Mutational review of a minibinder against a Hymenoscyphus hydrophobin

Target sequence: MKPIVILTFGIAVVNAQLGRGWCNGGTAGNGGCEANGGHTYCCRQESRPGFRTERLIRTSSQNAAGGTTCWVENIQGQIQCAA

Starting binder sequence: SLEEAVKRAVAVIRSGIELLEAGEMSASTLQAQVSAVVEAQLKKFEGSKELRIEFVKRVIKAGEKAKEEAKKEKNKKAVEEMINKLKELLKKLQ

Structure prediction before any mutation:
């Protein structure tokens, strides 16, 4: 039996959502980040033009339509919550 | 509920003022964030014109109170413009 494989996959998903990211100065969300004392940012795993602030990512979030993607100019990021 | 929706929108406004004052966010981003949360919450009230109107009225009232948290004149103006757009939305709902 290899129970570690199943737990590792689930654990890896949770840990990836709590990692570091490079974020802009804010983006449109659905208010969920702010309801929990955070802020809504557009973030990526690499620093790129418009994504220059390193932050500890708390969780993913969504825009008003339920979408998870955002854009800084022509560069795509993910809608995420951070301090 | 109406109260939870209002609290969520108010949290976005106050968070945005904090970031404006810290110099981390633009006025246009504040407007986009407020518009998005208001749109998301209004979906919860699609069946009631009266609840949609009351929701927006309460958000406007809270926004005018939260404006006092903006210290810099340019940020007070950004908050005032955001409130004016909410008032325009209210007119369309009526």
């Amino acid at each position: 039996m290899k129970p570690i494989v199943i737990l590792t996959f689930g654990i890896a998903v949770v840990n990836a959502q709590l990692g570091r990211g490079w974020c802009n100065g804010g983006t449109a969300g659905n208010g969920g980040c702010e309801a929990n004392g955070g802020h809504t940012y557009c973030c990526r795993q690499e620093s790129r033009p418009g994504f220059r602030t390193e932050r500890l990512i708390r969780t993913s979030s969504q825009n008003a339509a339920g979408g998870t993607t955002c854009w800084v100019e022509n560069i795509q990021g993910q809608i995420q919550c951070a301090a | 509920s109406l109260e939870e929706a209002v609290k969520r929108a108010v949290a976005v406004i106050r968070s945005g003022i904090e970031l404006l004052e810290a110099g981390e966010m633009s006025a246009s981003t504040l407007q986009a964030q407020v518009s998005a949360v208001v749109e998301a919450q209004l979906k919860k009230f699609e069946g009631s014109k009266e609840l949609r109107i009351e929701f927006v009225k309460r958000v406007i009232k809270a926004g005018e109170k939260a404006k006092e948290e903006a210290k810099k004149e340019k940020n007070k103006k950004a908050v005032e413009e955001m409130i004016n757009k909410l008032k325009e939305l209210l007119k369309k709902l009526q």

All structures and outcomes here were computed with a structure prediction model, and none was tested by experiment.

Design 1. L19->G + A32->L + Q33->H likely bound far more loosely than the template, meaning the best design so far, here the starting binder. G19 lost leucine's contact with target H39. H33 hydrogen-bonded to the backbone of target A28, whereas glutamine had bonded to that of target T27 and T40. L32, like alanine, only grazed target A28. The binder shifted, also losing the salt bridge from its E24 to target R55 and contacts with target G26 and E34. No single mutation could be blamed.

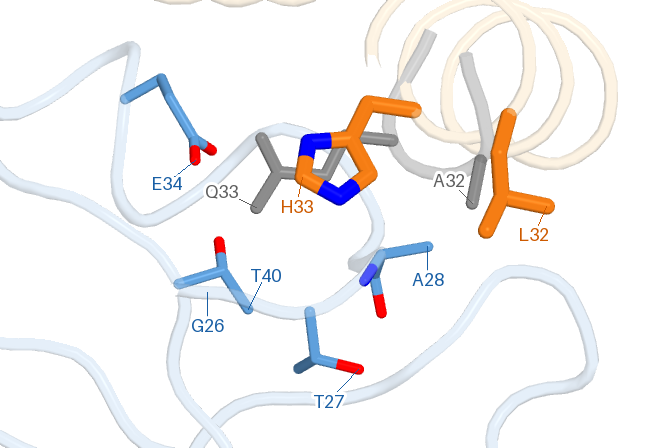
Q33->H and A32->L near target T27, A28 and T40, with old side chains in gray, new ones in orange and target residues in blue. The close-ups each come from a single predicted structure, whose polar contacts are dashed; a bond that most other predictions lack is treated as absent in the text.

Design 2. L19->V + A32->S + V37->L amounted to a large downgrade in predicted binding. V19 still lay against target H39 and L37 against target N30, while S32 gave up only a faint touch on target A28. These small differences did not explain the loss.

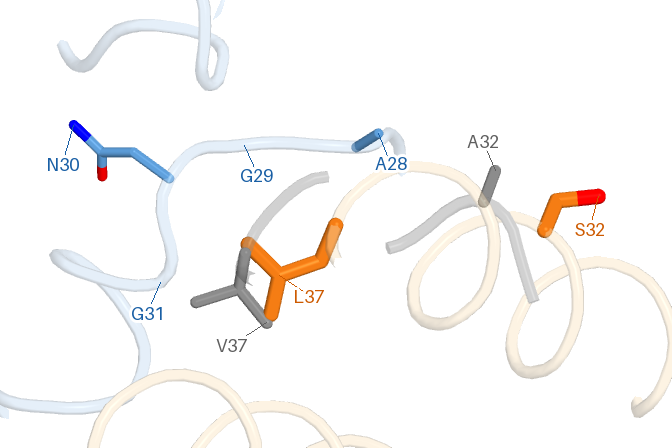
V37->L and A32->S beside target A28, G29, N30 and G31.

Design 3. Modeling suggested that, with A11->E + Q33->S + V37->I, the binder lost much of its affinity. No reliable binding geometry emerged. In the template, these positions met target E34, T27 and N30, respectively. A glutamate beside target E34 could be repelled, and serine may be too short to replace glutamine's hydrogen bonds, but the effects were not separated.

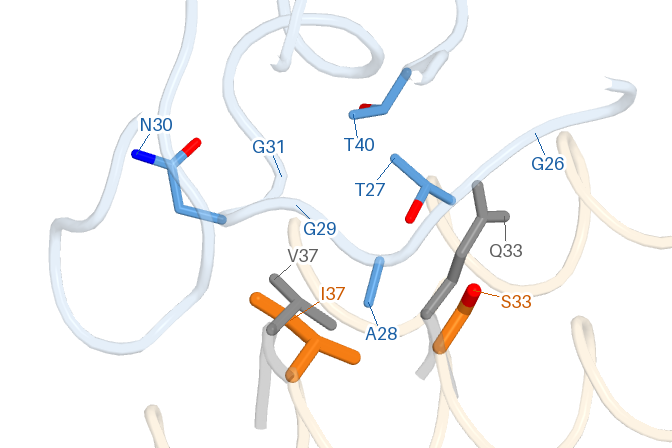
Q33->S and V37->I with target T27, A28, N30 and T40.

Design 4. R8->M + A22->S + E39->S was predicted to make the binder bind better. M8, in helix 1, rested on target G31 as arginine had, and an uncharged, flexible chain may suit that exposed glycine backbone. Position 22 made no lasting contact before or after, and S39 dropped a marginal one with target A64. Binder E18 gained contact with target H39, while binder Q33 lost its bond to target T40. Credit could not be divided among the mutations, and all three entered the new template.

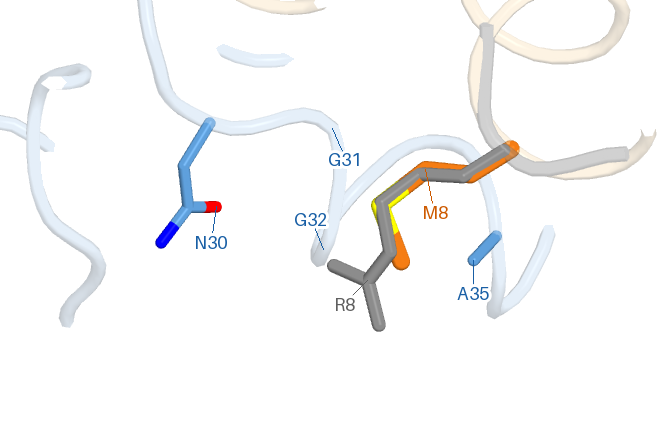
R8->M next to target N30, G31, G32 and A35.

Design 5. The A11->L + T29->I + Q33->N mutant was expected to bind far less avidly than the template. The model could not place it with confidence, so there were no new contacts to compare. The mutations had replaced the side chains facing target E34, G26 and T27, respectively, and any of them might have been responsible.

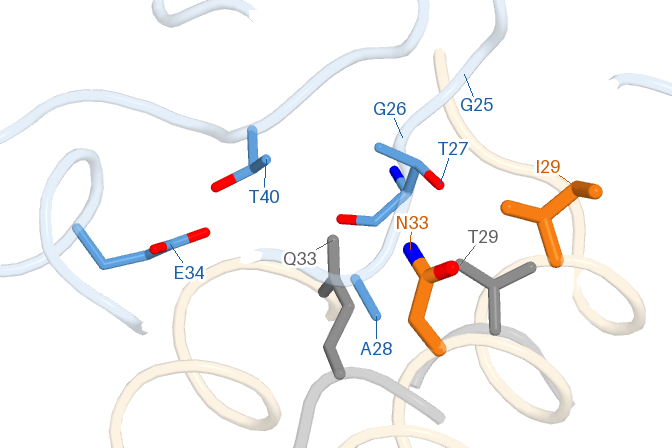
Q33->N and T29->I near target G25, G26, T27 and A28.

Design 6. L51->A likely left the binder looser than the template. Neither side chain at this helix 3 position made steady contact with the target. Binder Q33 even regained its bond to the backbone of target T40, so the contacts did not account for the result. An effect on the binder's own fold was one possibility.

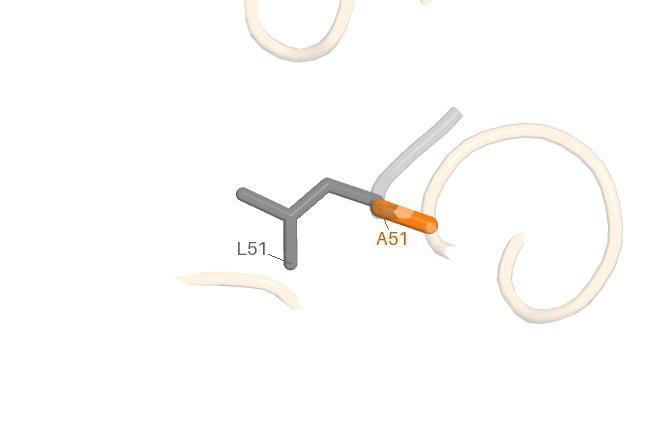
L51->A, with no target residue near enough to be drawn.

Design 7. Q33->N alone was a steep downgrade in modeled binding. Asparagine kept the hydrogen bond to the backbone of target T27 and added one to target A28, but leaned on A28 instead of T27. Binder M25 came away from target G25, and binder V37 from target N30. The same amide on a chain one carbon shorter probably reached the loop only at the expense of neighboring contacts.

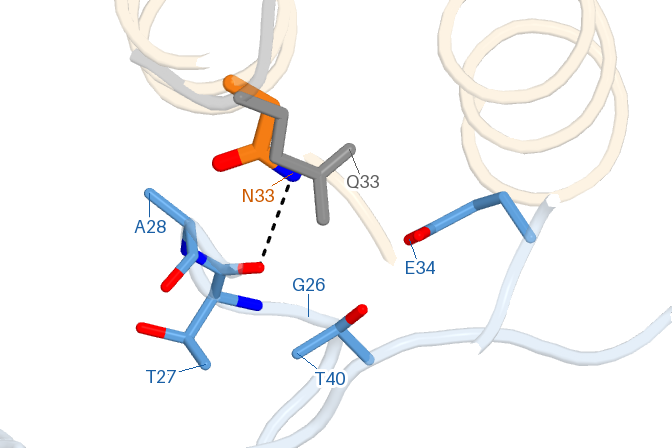
Q33->N beside target G26, T27, A28 and T40.

Design 8. Modeling suggested that the binder retained its affinity upon T29->I, which was not carried forward. In helix 2, threonine had rested on target G26, and isoleucine rested on target T27 instead. Both side chains are beta-branched, and the hydroxyl appeared dispensable. This made the mutation an unlikely sole cause of the loss in design 5.

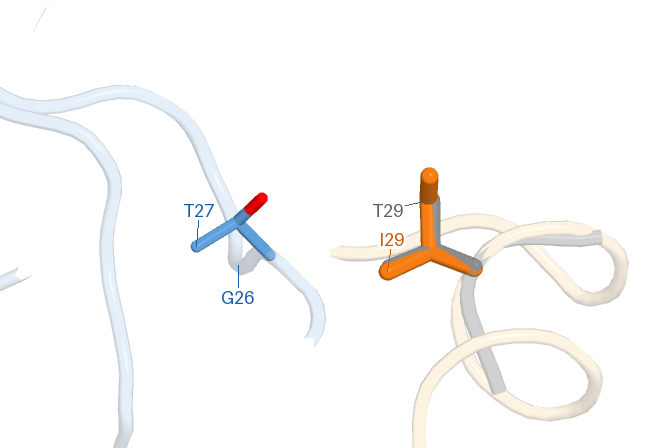
T29->I next to target G26 and T27.

Design 9. K57->E was predicted to make no real difference to binding, and the template stayed as it was. Neither lysine nor glutamate at this helix 3 position engaged the target, which probably explained why a full charge reversal was tolerated.

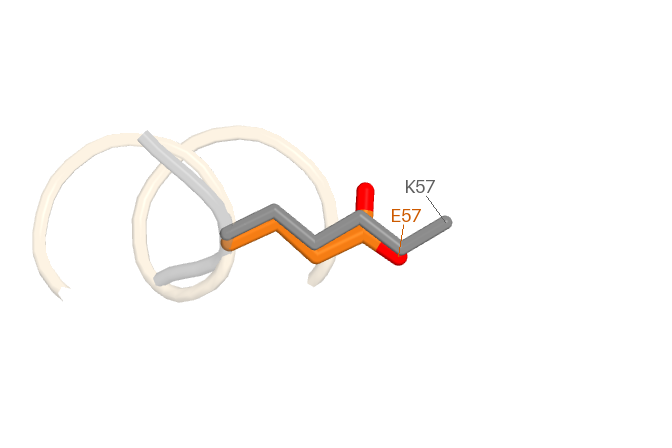
K57->E, with no target residue within drawing range.

Design 10. The A11->L mutant was expected to bind much less avidly than the template. Leucine still touched target E34, as alanine had, so no lost contact explained the drop. Binder helix 1 may lie too close to that short target helix to accommodate much more than a methyl group.

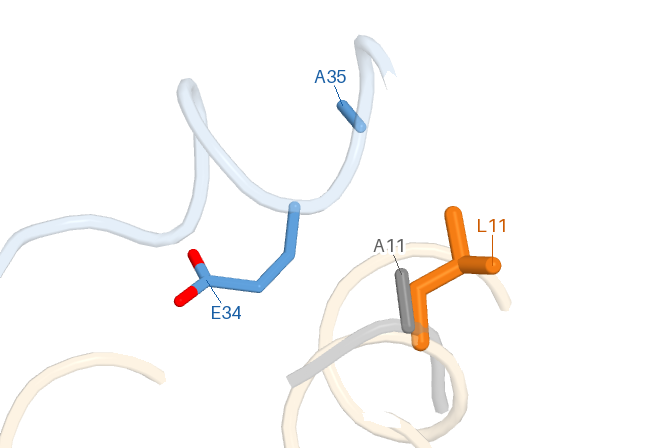
A11->L facing target E34 and A35.

Design 11. Q33->D likely gave a far looser binder, and the model found no dependable arrangement of the complex. Glutamine's amide had donated a hydrogen bond to the backbone of target T27. Aspartate is shorter and normally cannot donate one, and its negative charge would be a poor partner for backbone carbonyls.

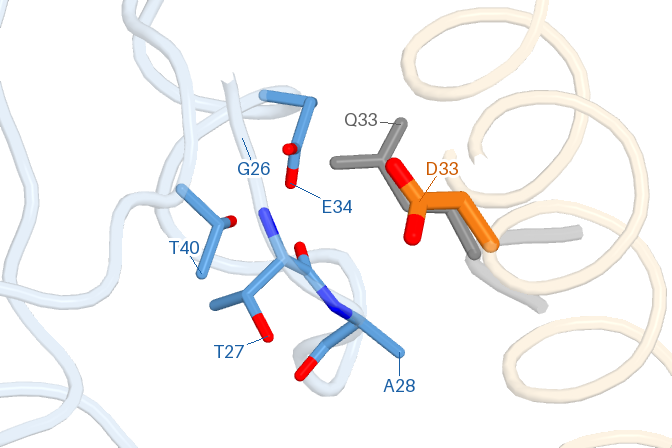
Q33->D with target G26, T27, A28 and T40.

Design 12. A36->P was an upgrade to predicted binding and joined the template. Alanine had brushed target A28, G29 and A64, whereas proline brushed only A64. The gains came elsewhere: binder E18 formed a hydrogen bond to target H39, and binder E24 settled against target G25. Proline usually strains a helix, but here a small adjustment of helix 2 may have seated the binder better.

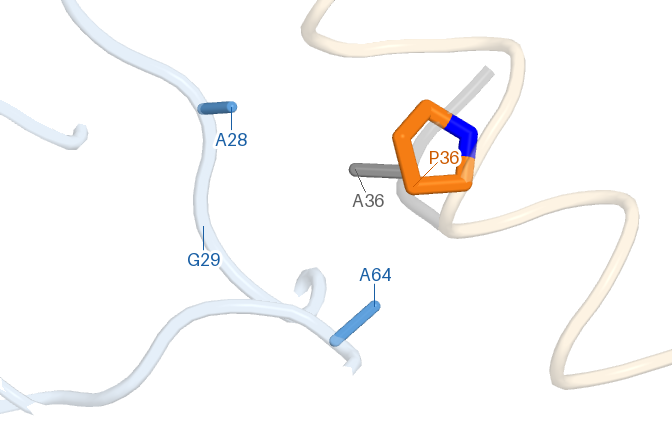
A36->P near target A28, G29 and A64.

Design 13. Modeling suggested that, upon Q33->N in the proline-bearing template, the binder lost affinity, though less severely than in design 7. Asparagine touched target T27 and A28, but its hydrogen bond went to the backbone of A28 instead of T27. Glutamine's extra length again seemed to matter.

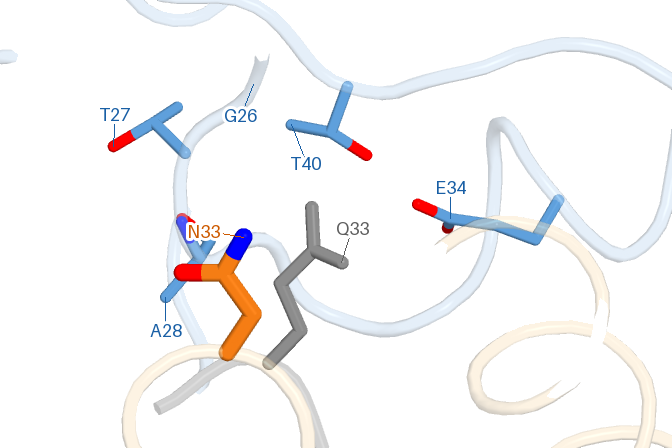
Q33->N alongside target G26, T27, A28 and T40.

Design 14. Q33->N + G47->E + K67->Y was predicted to make the binder bind worse. N33 showed the same switch to the backbone of target A28. Binder positions 47, in a loop, and 67, in helix 3, had no stable target contact before or after. The outcome resembled design 13, so Q33->N was enough to account for it.

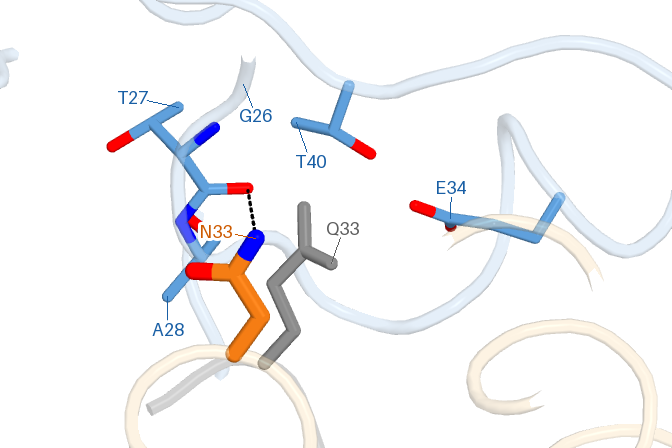
Q33->N among target G26, T27, A28 and T40.

Design 15. The S15->Y mutant was expected to bind far less avidly than the template, and could not be positioned reliably on the target. Serine, in helix 1, had nestled against target E34 and hydrogen-bonded to target H39. Tyrosine also carries a hydroxyl, but at the end of a bulky ring that probably could not fit the same space.

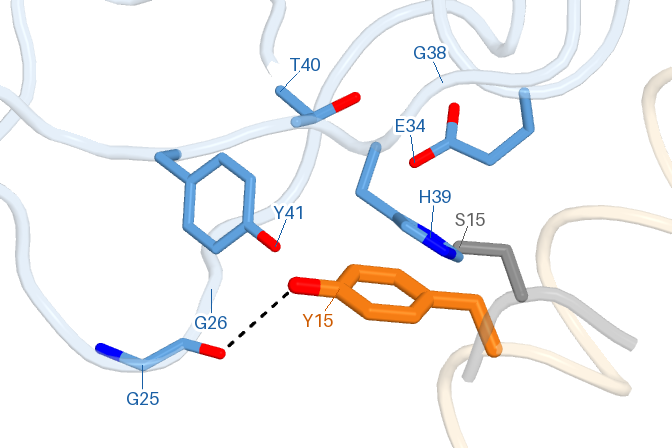
S15->Y surrounded by target E34, G38, H39, T40 and Y41.

Design 16. T29->I, now tested alongside binder P36, likely left binding on par with the template and was not kept. Both threonine and isoleucine only skimmed target G26 and T27, suggesting a peripheral position. Binder E24 lost its contact with target G25 at no evident cost.

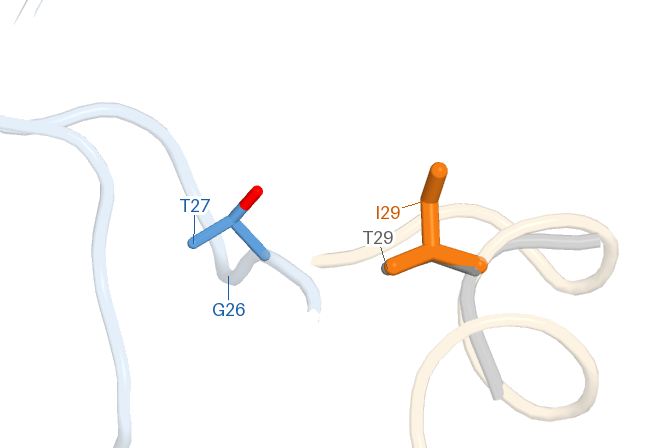
T29->I beside target G26 and T27.

Design 17. A11->Y was a severe downgrade to predicted binding, with no trustworthy model of the complex. It put an aromatic ring where alanine's methyl group had met target E34. Together with design 10, this pointed to a shortage of room at binder position 11.

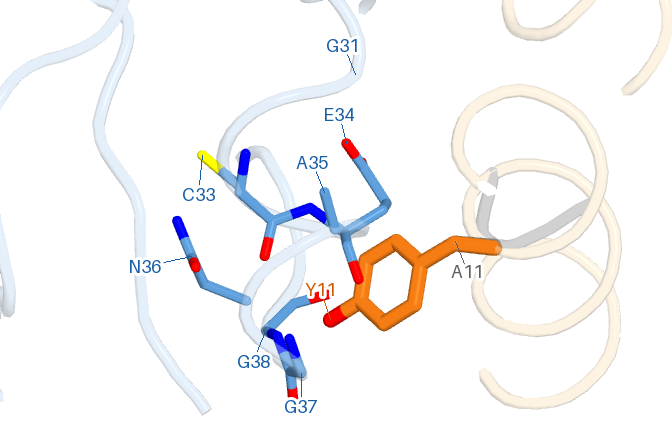
A11->Y laid onto the template's pose, near target G31, E34, A35 and G38.

Design 18. Modeling suggested that the binder kept its affinity upon G47->E, and the template was unchanged. This loop position stayed clear of the target with either residue. The result supported attributing the loss in design 14 to Q33->N.

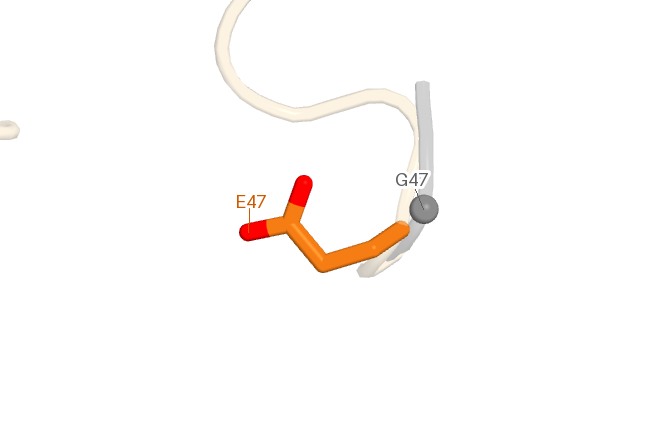
G47->E, with no target residue close enough to show.

Design 19. E24->D was predicted to leave binding about the same and was not adopted. Aspartate preserved both the salt bridge to target R55 and the contact with target G25. The binder loop and the long arginine side chain could probably absorb the shortening.

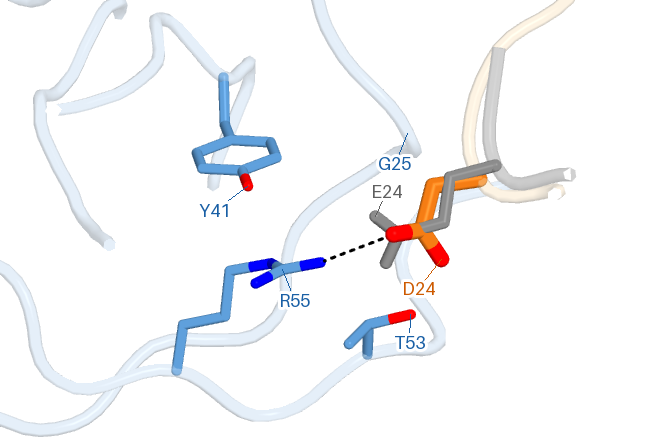
E24->D with target G25, Y41, T53 and R55.

The best binder overall was design 12, carrying R8->M + A22->S + A36->P + E39->S. It was predicted to bind far better than the starting binder, with a confidently modeled interface.

Final binder sequence: SLEEAVKMAVAVIRSGIELLESGEMSASTLQAQVSPVVSAQLKKFEGSKELRIEFVKRVIKAGEKAKEEAKKEKNKKAVEEMINKLKELLKKLQ

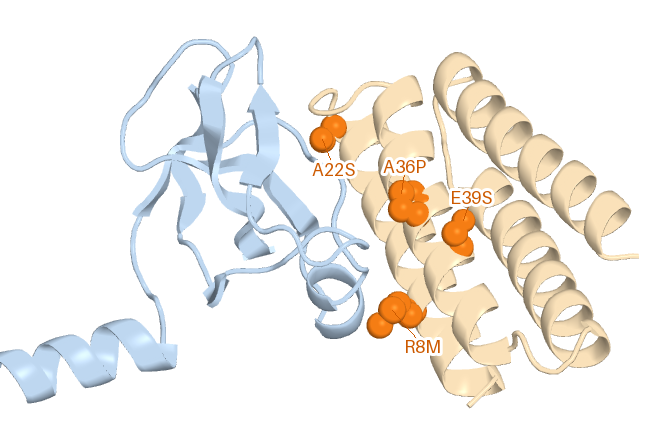
The whole final complex, with the target in pale blue, the binder in pale orange and side chains that differ from the start as orange spheres.

The predictions favored a binder with small side chains where helix 1 met target E34: alanine at 11, and serine at 15, which also hydrogen-bonded to target H39. Around them, binder M8 covered target G31, V12 touched target E34, E18 bonded to target H39, and L19 lay against target H39 and Y41. Of these four, only positions 8 and 19 were varied, and never alone, so their requirements remained uncertain. Either acidic residue at binder position 24 paired with target R55.

On helix 2, the predictions favored glutamine at 33, whose long, neutral amide reached the backbone of target T27, and proline over alanine at 36. Binder V37 rested on target N30, although its replacements were never isolated. Binder positions 29, 47 and 57 tolerated the mutations tried. The changes to avoid, by these predictions, were bulk at 11 or 15, a shorter or acidic side chain at 33, and trimming L51 to alanine, even though it lay outside the interface.